Scientist: The nanobody covers a patch of helix, strand and loop on a DUF4440 domain-containing protein from the Rhodococcus erythropolis group.

The target is MTHARTPADLHRLFGGALERRDLEALISLFDDEAVLDMGGELVSGQDNLRDALSAYLALDLTMEISTRSVHESGGIALLAAEWKSAPRTNPSLISEGVSVEVARRQPDGRWLFLVDVPSFGAN

The starting nanobody is QVQLVESGGGLVQAGGSLRLSCAASGYTGSIPEIGWYRQAPGKERELVAGIYLKVNLGYYADSVKGRFTISRDNAKNTVYLQMNSLKPEDTAVYYCAATKEYYGDPDYWGQGTQVTVSS

A model of the two together, with the target as the first chain:
């Protein structure tokens, strides 16, 4: 399984895993203590995260992610990205937003998402 | 049987804002998707915005993107359409619709609420 060697690798790996509909690859990008903000509903715990990501994969979306910024200090990184997605079967139904994430470096040097806010500042 | 009731329509000046509500009741089980549609006189009904409820993910037609925002309340009974920077071409009857299968045709429709945007 490909690992994130830099914080920004997380965005690329996430997009790839989503495009392949690879739930295990998606889960592997998240710290055991990770929290995902699903539009104001906070998801924590590996079983709950798996359920949320599985529901997202069921939409069969394309995904474009462009890293806007990475701010790293020690083993912590703050990331922001612009993203755009649409159903593969109906590409005119476009979703888009700006994500903000906190990533944490592991003892083995991998980076994992610790906090994921996919739609930061949504109106 | 799912019932959908729209509210929040009215008359507003161009550049103004309105917030539409879609209250769902009845058998609402695991409805995966709620959308807002609109129909102007002499035109076909068109999708404006929708939301995938399980993942709280909204999507928008190009004509309203950046101006309209779809959301839902914490009690999960009401879906909102916040309409900002309204234009005369947004004038229409707005309908809330529920779809039982992702990307399928809506199965349930509300009665509609009139939105009129004056110059």
């Amino acid at each position: 399984m490909t690992h994130a060697r830099t914080p920004a690798d997380l965005h690329r790996l996430f997009g790839g895993a989503l495009e392949r509909r690879d739930l295990e690859a998606l889960i592997s990008l998240f710290d055991d203590e990770a929290v995902l903000d699903m539009g104001g509903e906070l998801v924590s715990g590996q079983d709950n995260l798996r359920d949320a990501l599985s529901a997202y994969l069921a939409l069969d979306l394309t995904m474009e992610i462009s890293t806007r910024s990475v701010h790293e200090s020690g083993g912590i990184a703050l990331l922001a990205a612009e993203w755009k997605s649409a159903p593969r079967t109906n590409p005119s139904l476009i979703s888009e937003g700006v994500s903000v994430e906190v990533a944490r470096r592991q003892p083995d040097g991998r980076w994992l998402f610790l906090v994921d806010v996919p739609s930061f500042g949504a109106n | 049987q799912v019932q959908l009731v729209e509210s929040g329509g009215g008359l507003v000046q161009a550049g103004g804002s309105l917030r539409l509500s879609c209250a769902a009741s009845g058998y609402t089980g695991s409805i995966p998707e709620i959308g807002w549609y609109r129909q102007a006189p002499g035109k076909e009904r068109e999708l404006v915005a929708g939301i995938y409820l399980k993942v709280n993910l909204g999507y928008y037609a190009d004509s309203v993107k950046g101006r309209f925002t779809i959301s839902r309340d914490n009690a999960k009974n009401t879906v909102y359409l916040q309409m900002n920077s309204l234009k005369p071409e947004d004038t229409a009857v707005y309908y809330c619709a529920a779809t039982k299968e992702y990307y399928g045709d809506p199965d349930y429709w509300g009665q509609g609420t009139q939105v009129t945007v004056s110059s």

Numbering runs sequentially along each chain. How do they meet?

Colleague: Mostly through the binder's CDR2, with help from CDR3 and the framework. Every structure and outcome here is a computed prediction, not a measurement.

Scientist: Take glycine 29 to lysine and proline 32 to valine in CDR1, with aspartate 105 to glutamate in CDR3. None has a steady target contact. Is predicted binding lost?

Colleague: No, a gain is predicted, and this mutant becomes the running best. The new residues make no steady contact either. Binder Leu47 now meets target Leu93, but any influence of the mutations seems indirect.

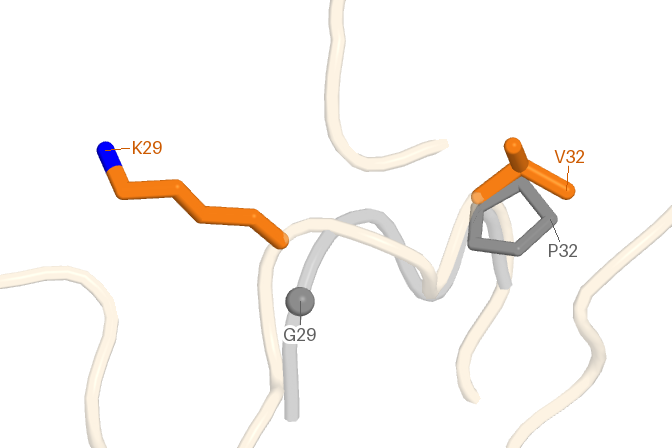
Glycine 29 to lysine and proline 32 to valine, with no target residue near enough to draw; close-ups show old side chains gray, new ones orange and target residues blue. Dashes in these pictures mark polar contacts in a single prediction; a bond that most other predictions lack is treated as absent in the text.

Scientist: Tyrosine 59 to serine in CDR2 and tyrosine 102 to arginine in CDR3 replace rings resting on target Leu93 and Leu59, respectively. Is this mutant expected to bind less well than the running best?

Colleague: Yes, much weaker binding is predicted. Ser59 still reaches Leu93, but Arg102 has no steady contact, and binder Tyr103 lets go of target Leu59 and Pro87. Removing both rings probably leaves these leucines poorly covered.

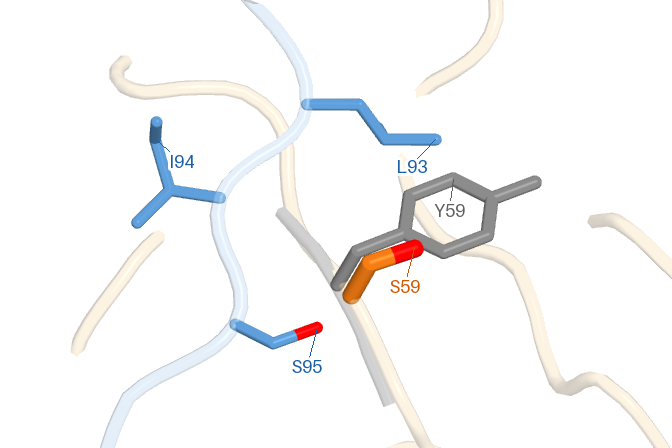
Tyrosine 59 to serine, beside target Leu93, Ile94 and Ser95.

Scientist: Consider tyrosine 52 to asparagine in CDR2, tyrosine 59 to tryptophan and tyrosine 103 to phenylalanine. Tyr52 touches target Leu59, Tyr59 touches Leu93, and Tyr103 touches Leu59 and Pro87 while hydrogen-bonding to Leu59's backbone. Your best estimate for binding?

Colleague: It weakens greatly, by this estimate. The packing partners remain, and Trp59 adds target Ser95, but Phe103 lacks the hydroxyl and loses the hydrogen bond. That may matter, as may placing small, polar Asn52 against a leucine.

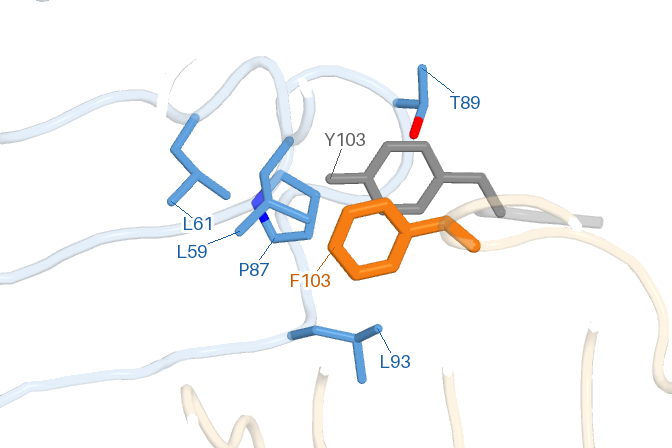
Tyrosine 103 to phenylalanine, among target Leu59, Leu61, Pro87, Thr89 and Leu93.

Scientist: Val55 in CDR2 lies against target Ala55 and Tyr56, Asn56 hydrogen-bonds to target Gly39's backbone, and Tyr102 touches target Leu59. Briefly: valine 55 to isoleucine, asparagine 56 to glycine, tyrosine 102 to arginine, and binding?

Colleague: About the same, by prediction, so the running best stays. Ile55 also reaches target Met38 and Leu59, and Arg102 keeps Leu59. Gly56 gives up its hydrogen bond, but framework Arg72 supplies one to Gly39 and forms a salt bridge with target Glu41. Gains and losses may cancel.

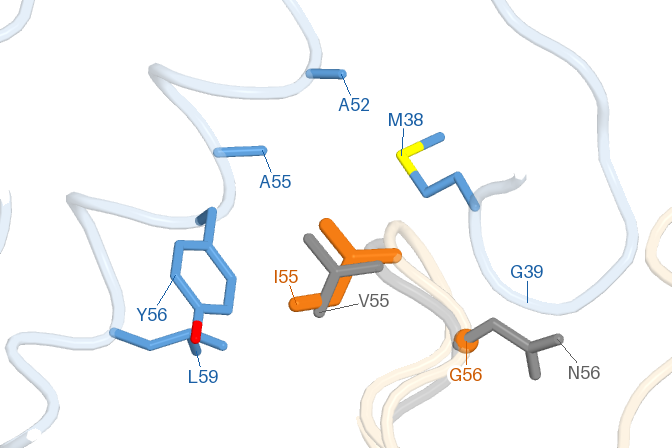
Valine 55 to isoleucine and asparagine 56 to glycine, near target Met38, Gly39, Ala55, Tyr56 and Leu59.

Scientist: In CDR1, take lysine 29 to glycine, valine 32 to proline and glutamate 33 to leucine, none in steady contact with the target. Tell me whether that affects binding.

Colleague: It seems to: predicted binding weakens sharply. The replacements make no steady contact, while binder Tyr103 loses target Pro87. Two of them undo earlier mutations, so this loop's shape may matter, but the contacts explain little.

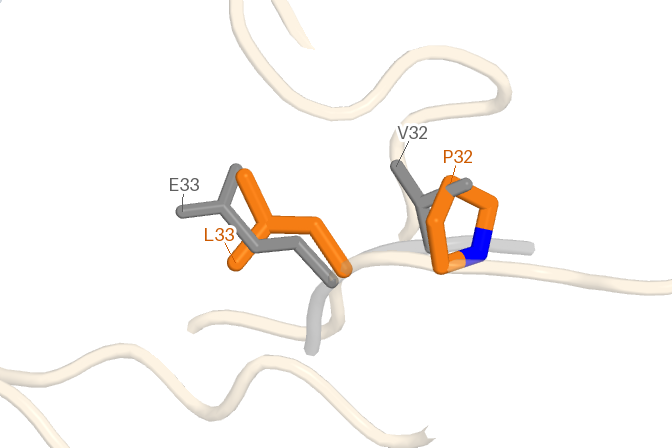
Glutamate 33 to leucine and valine 32 to proline, with no target residue near enough to draw.

Scientist: Tyr52 touches target Leu59, and Gly58 in CDR2 makes a backbone hydrogen bond to target Ser95. Is tyrosine 52 to phenylalanine with glycine 58 to leucine an improvement?

Colleague: No, it's predicted to be a large step backward. Phe52 adds target Pro87 and Leu93, and Leu58 keeps the Ser95 bond. However, hydrogen bonds vanish between binder Tyr60 and target Ile94, and between binder Asn56 and target Gly39. A side chain at 58 may disturb the close backbone fit.

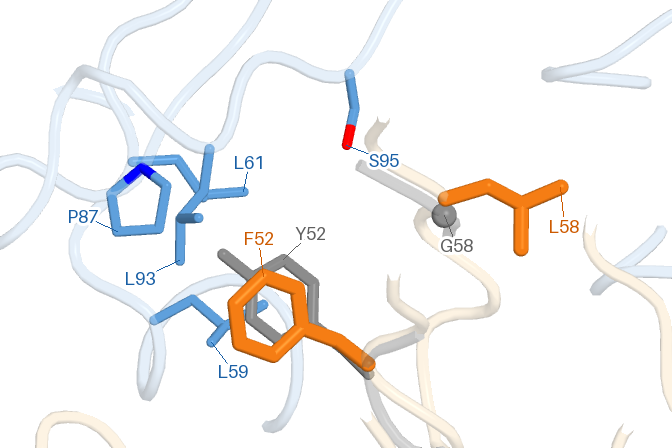
Tyrosine 52 to phenylalanine and glycine 58 to leucine, with target Leu59, Leu61, Pro87, Leu93 and Ser95.

Scientist: In CDR2, Lys54 rests on target Ala55, and Asn56 bonds to target Gly39. Is predicted binding lost with lysine 54 to isoleucine and asparagine 56 to glycine?

Colleague: No, the prediction is a gain, making this the running best. Both new residues only graze the target, but binder Arg72 now hydrogen-bonds to the backbones of target Met38 and Gly39 and lies against Glu41. Arg72 also engaged in the earlier Gly56 mutant, so glycine plausibly makes room for it.

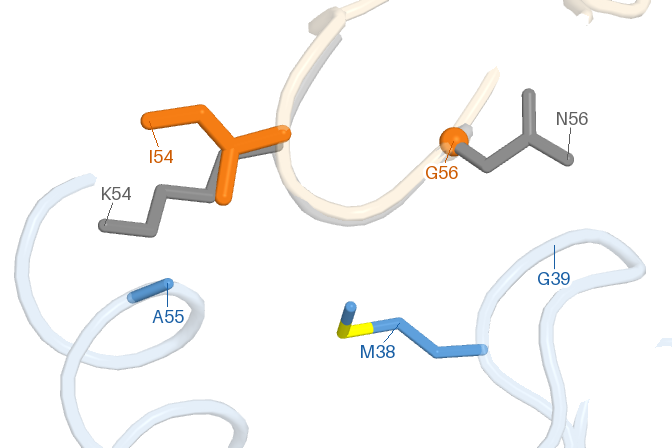
Asparagine 56 to glycine and lysine 54 to isoleucine, beside target Met38, Gly39 and Ala55.

Scientist: Tyrosine 52 to phenylalanine and tyrosine 102 to methionine replace two residues touching target Leu59. Would one anticipate a drop in predicted binding?

Colleague: Yes, weaker binding is predicted. Both keep Leu59, and Phe52 again adds target Pro87 and Leu93, but binder Arg72 loses its Gly39 bond and its packing against Glu41. Extra nonpolar contact apparently fails to compensate.

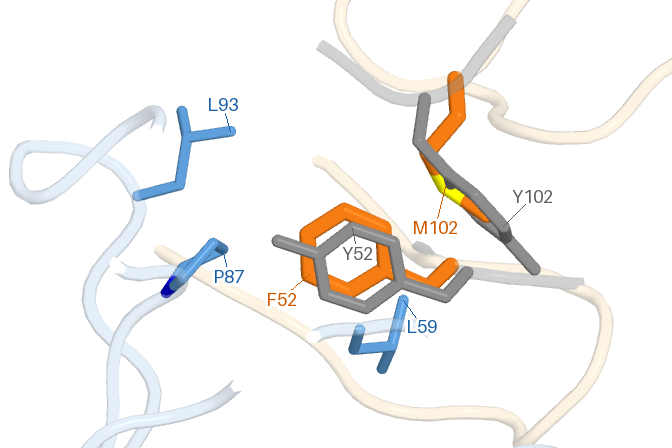
Tyrosine 52 to phenylalanine and tyrosine 102 to methionine, around target Leu59, Pro87 and Leu93.

Scientist: Val55 nestles against target Met38, Ala55 and Tyr56, and Leu57 in CDR2 against target Trp83 and Ser95. What is your estimate for valine 55 to leucine with leucine 57 to glutamine?

Colleague: Binding weakens severely, by this estimate. Leu55 trades target Ala55 for Leu59, and binder Arg72 loses its salt bridge. Gln57 keeps its neighbours and hydrogen-bonds to target Ser85, but a polar amide probably suits Trp83's ring less than leucine does.

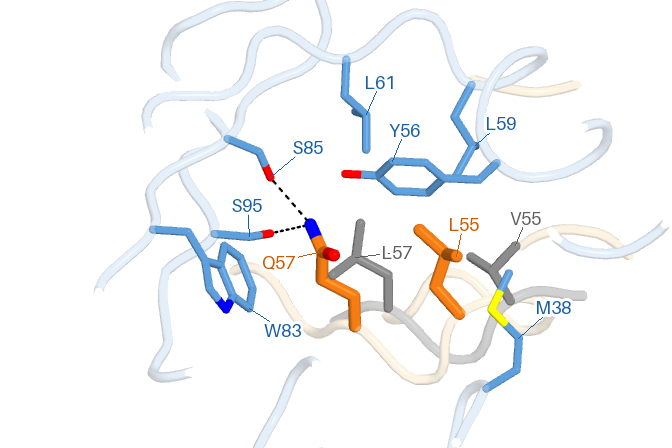
Valine 55 to leucine and leucine 57 to glutamine, among target Met38, Tyr56, Leu59, Trp83, Ser85 and Ser95.

Scientist: Briefly: valine 55 to isoleucine, at that Met38, Ala55 and Tyr56 site, plus glycine 58 to serine, whose backbone bonds to target Ser95?

Colleague: That badly impairs predicted binding. The Ser95 bond survives, but Ile55 swaps target Ala55 for Leu59, and binder Arg72 leaves target Glu41. Isoleucine was tolerated in another combination, so suspicion falls on Ser58, though nothing isolates it.

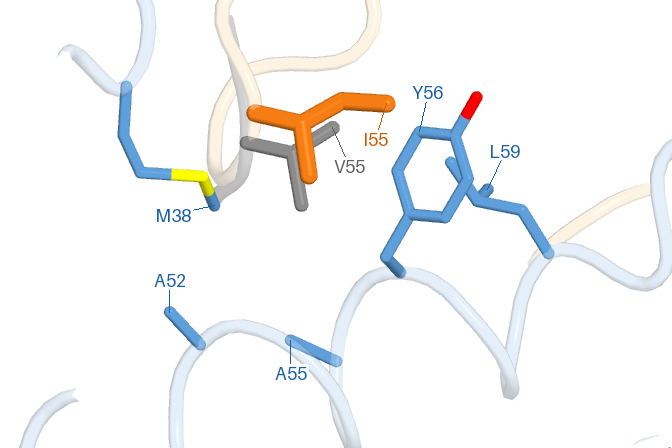
Valine 55 to isoleucine, near target Met38, Ala52, Ala55, Tyr56 and Leu59.

Scientist: Now valine 55 to methionine, from the same site, and tyrosine 102 to glutamine, replacing a ring on target Leu59. Tell me whether binding is affected.

Colleague: It seems so: modelled binding weakens greatly. Gln102 keeps Leu59 and hydrogen-bonds to target Ala58's backbone, but Met55 loses target Ala55, and binder Arg72 loses its Gly39 bond and Glu41 contacts. The longer methionine may unsettle this edge.

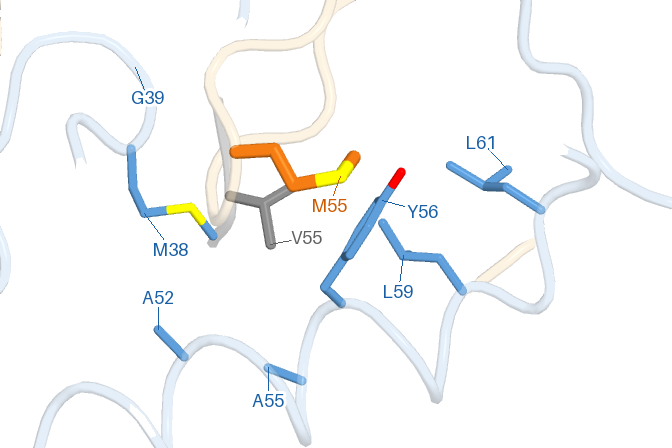
Valine 55 to methionine, with target Met38, Gly39, Ala55, Tyr56 and Leu59.

Scientist: Glutamate 33 to methionine and isoleucine 34 to methionine alter CDR1 residues without steady target contacts. Is this mutant an improvement over the running best?

Colleague: Yes, a predicted improvement, and it is carried forward. Met33 just brushes target Leu93, and Met34 makes no steady contact. Removing a charge near that leucine might help, but the Leu33 mutant also did so and fared poorly, so the cause is unclear.

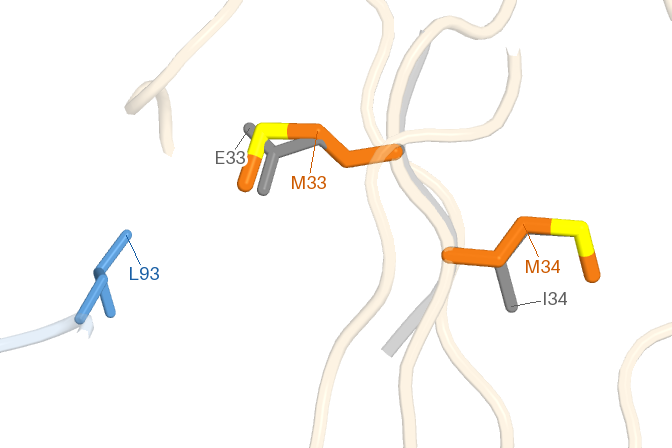
Glutamate 33 to methionine and isoleucine 34 to methionine, near target Leu93.

Scientist: Take valine 55 to glycine, leucine 57 to asparagine and tyrosine 59 to glutamine. Between them, the originals cover target Met38, Ala55, Tyr56, Trp83, Ser95 and Leu93. Is predicted binding lost?

Colleague: Yes, predicted binding declines steeply. The binder cannot be placed reliably, so new contacts are unknown. Stripping three hydrophobic side chains probably removes the core of the interface.

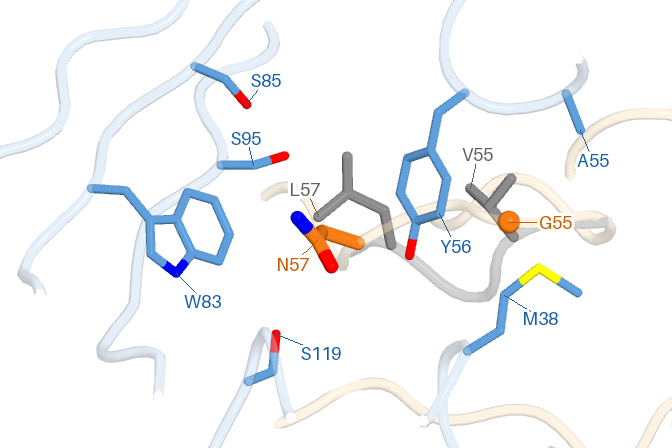
Valine 55 to glycine and leucine 57 to asparagine, overlaid on the earlier design's pose, with target Met38, Ala55, Tyr56, Trp83 and Ser95.

Scientist: Ile54 skims target Met38, Glu41 and Ala55, while Gly104 in CDR3 has no steady contact. Is weaker binding expected from isoleucine 54 to lysine with glycine 104 to serine?

Colleague: No, comparable binding is predicted, and the running best stands. Lys54 rests on Ala55 again, and Ser104 makes no steady contact. This suggests the earlier gain owed more to Gly56 than to Ile54.

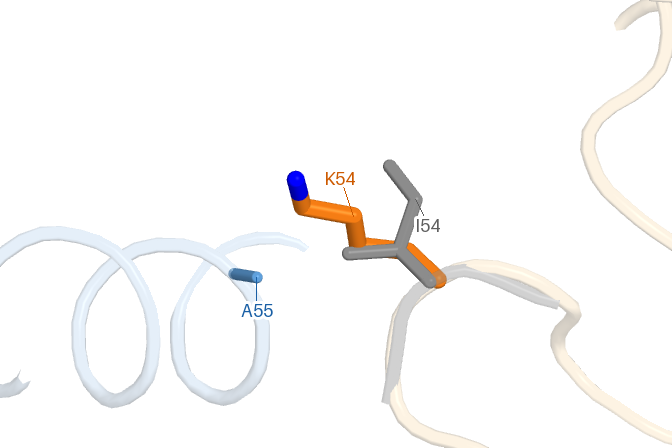
Isoleucine 54 to lysine, beside target Ala55.

Scientist: Consider tyrosine 52 to phenylalanine, valine 55 to leucine and tyrosine 103 to isoleucine. Tyr52 touches target Leu59, Val55 occupies its usual site, and Tyr103 bonds to Leu59's backbone while touching Pro87, Asn90 and Leu93. Your estimate?

Colleague: Binding weakens greatly, by this estimate, and the binder shifts. Phe52 adds target Leu61 and Pro87, Leu55 trades Met38 and Ala55 for Leu59, and Ile103 touches only Pro87 and Thr89. Losing the hydrogen bond along with valine's compact fit may loosen both loops.

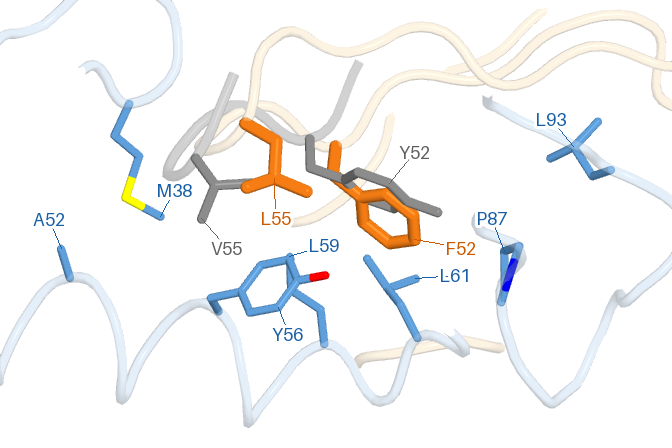
Valine 55 to leucine and tyrosine 52 to phenylalanine, among target Met38, Tyr56, Leu59, Leu61, Pro87 and Leu93.

Scientist: Which design is best overall?

Colleague: The one carrying Lys29, Val32, Met33, Met34, Ile54, Gly56 and Glu105. It has a confidently modelled interface and is predicted to bind far better than the start.

Its sequence is QVQLVESGGGLVQAGGSLRLSCAASGYTKSIVMMGWYRQAPGKERELVAGIYLIVGLGYYADSVKGRFTISRDNAKNTVYLQMNSLKPEDTAVYYCAATKEYYGEPDYWGQGTQVTVSS

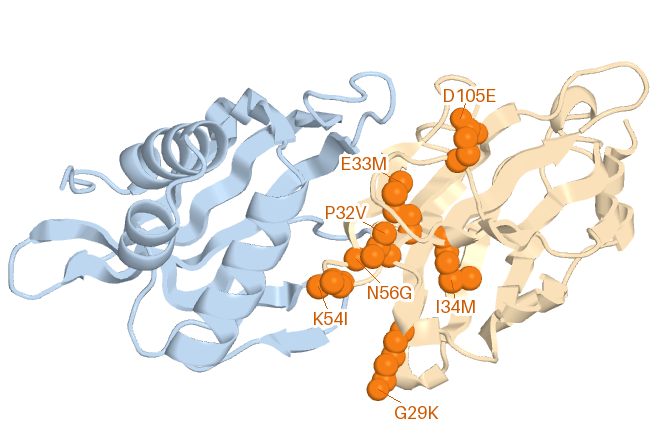
The final complex, with the target pale blue, the binder pale orange and side chains that differ from the start as orange spheres.

Scientist: So what does this target want?

Colleague: The predictions favor a hydrophobic core: compact Val55 against target Met38, Ala55 and Tyr56, Leu57 on Trp83, and Tyr59 on Leu93. Binder Tyr52, Tyr102 and Tyr103 surround target Leu59, with Tyr103 hydrogen-bonding to its backbone. At the edges, binder Gly58 and Tyr60 bond to target Ser95 and Ile94, Lys65 pairs with Glu96, and Gly56 seems to let Arg72 reach Met38, Gly39 and Glu41. Position 54 looks tolerant.

They disfavor polar replacements in the core, leucine or methionine at 55, side chains at 58, and giving up Tyr52 or Tyr103. Those mutations all came in combinations, so each warning is an inference.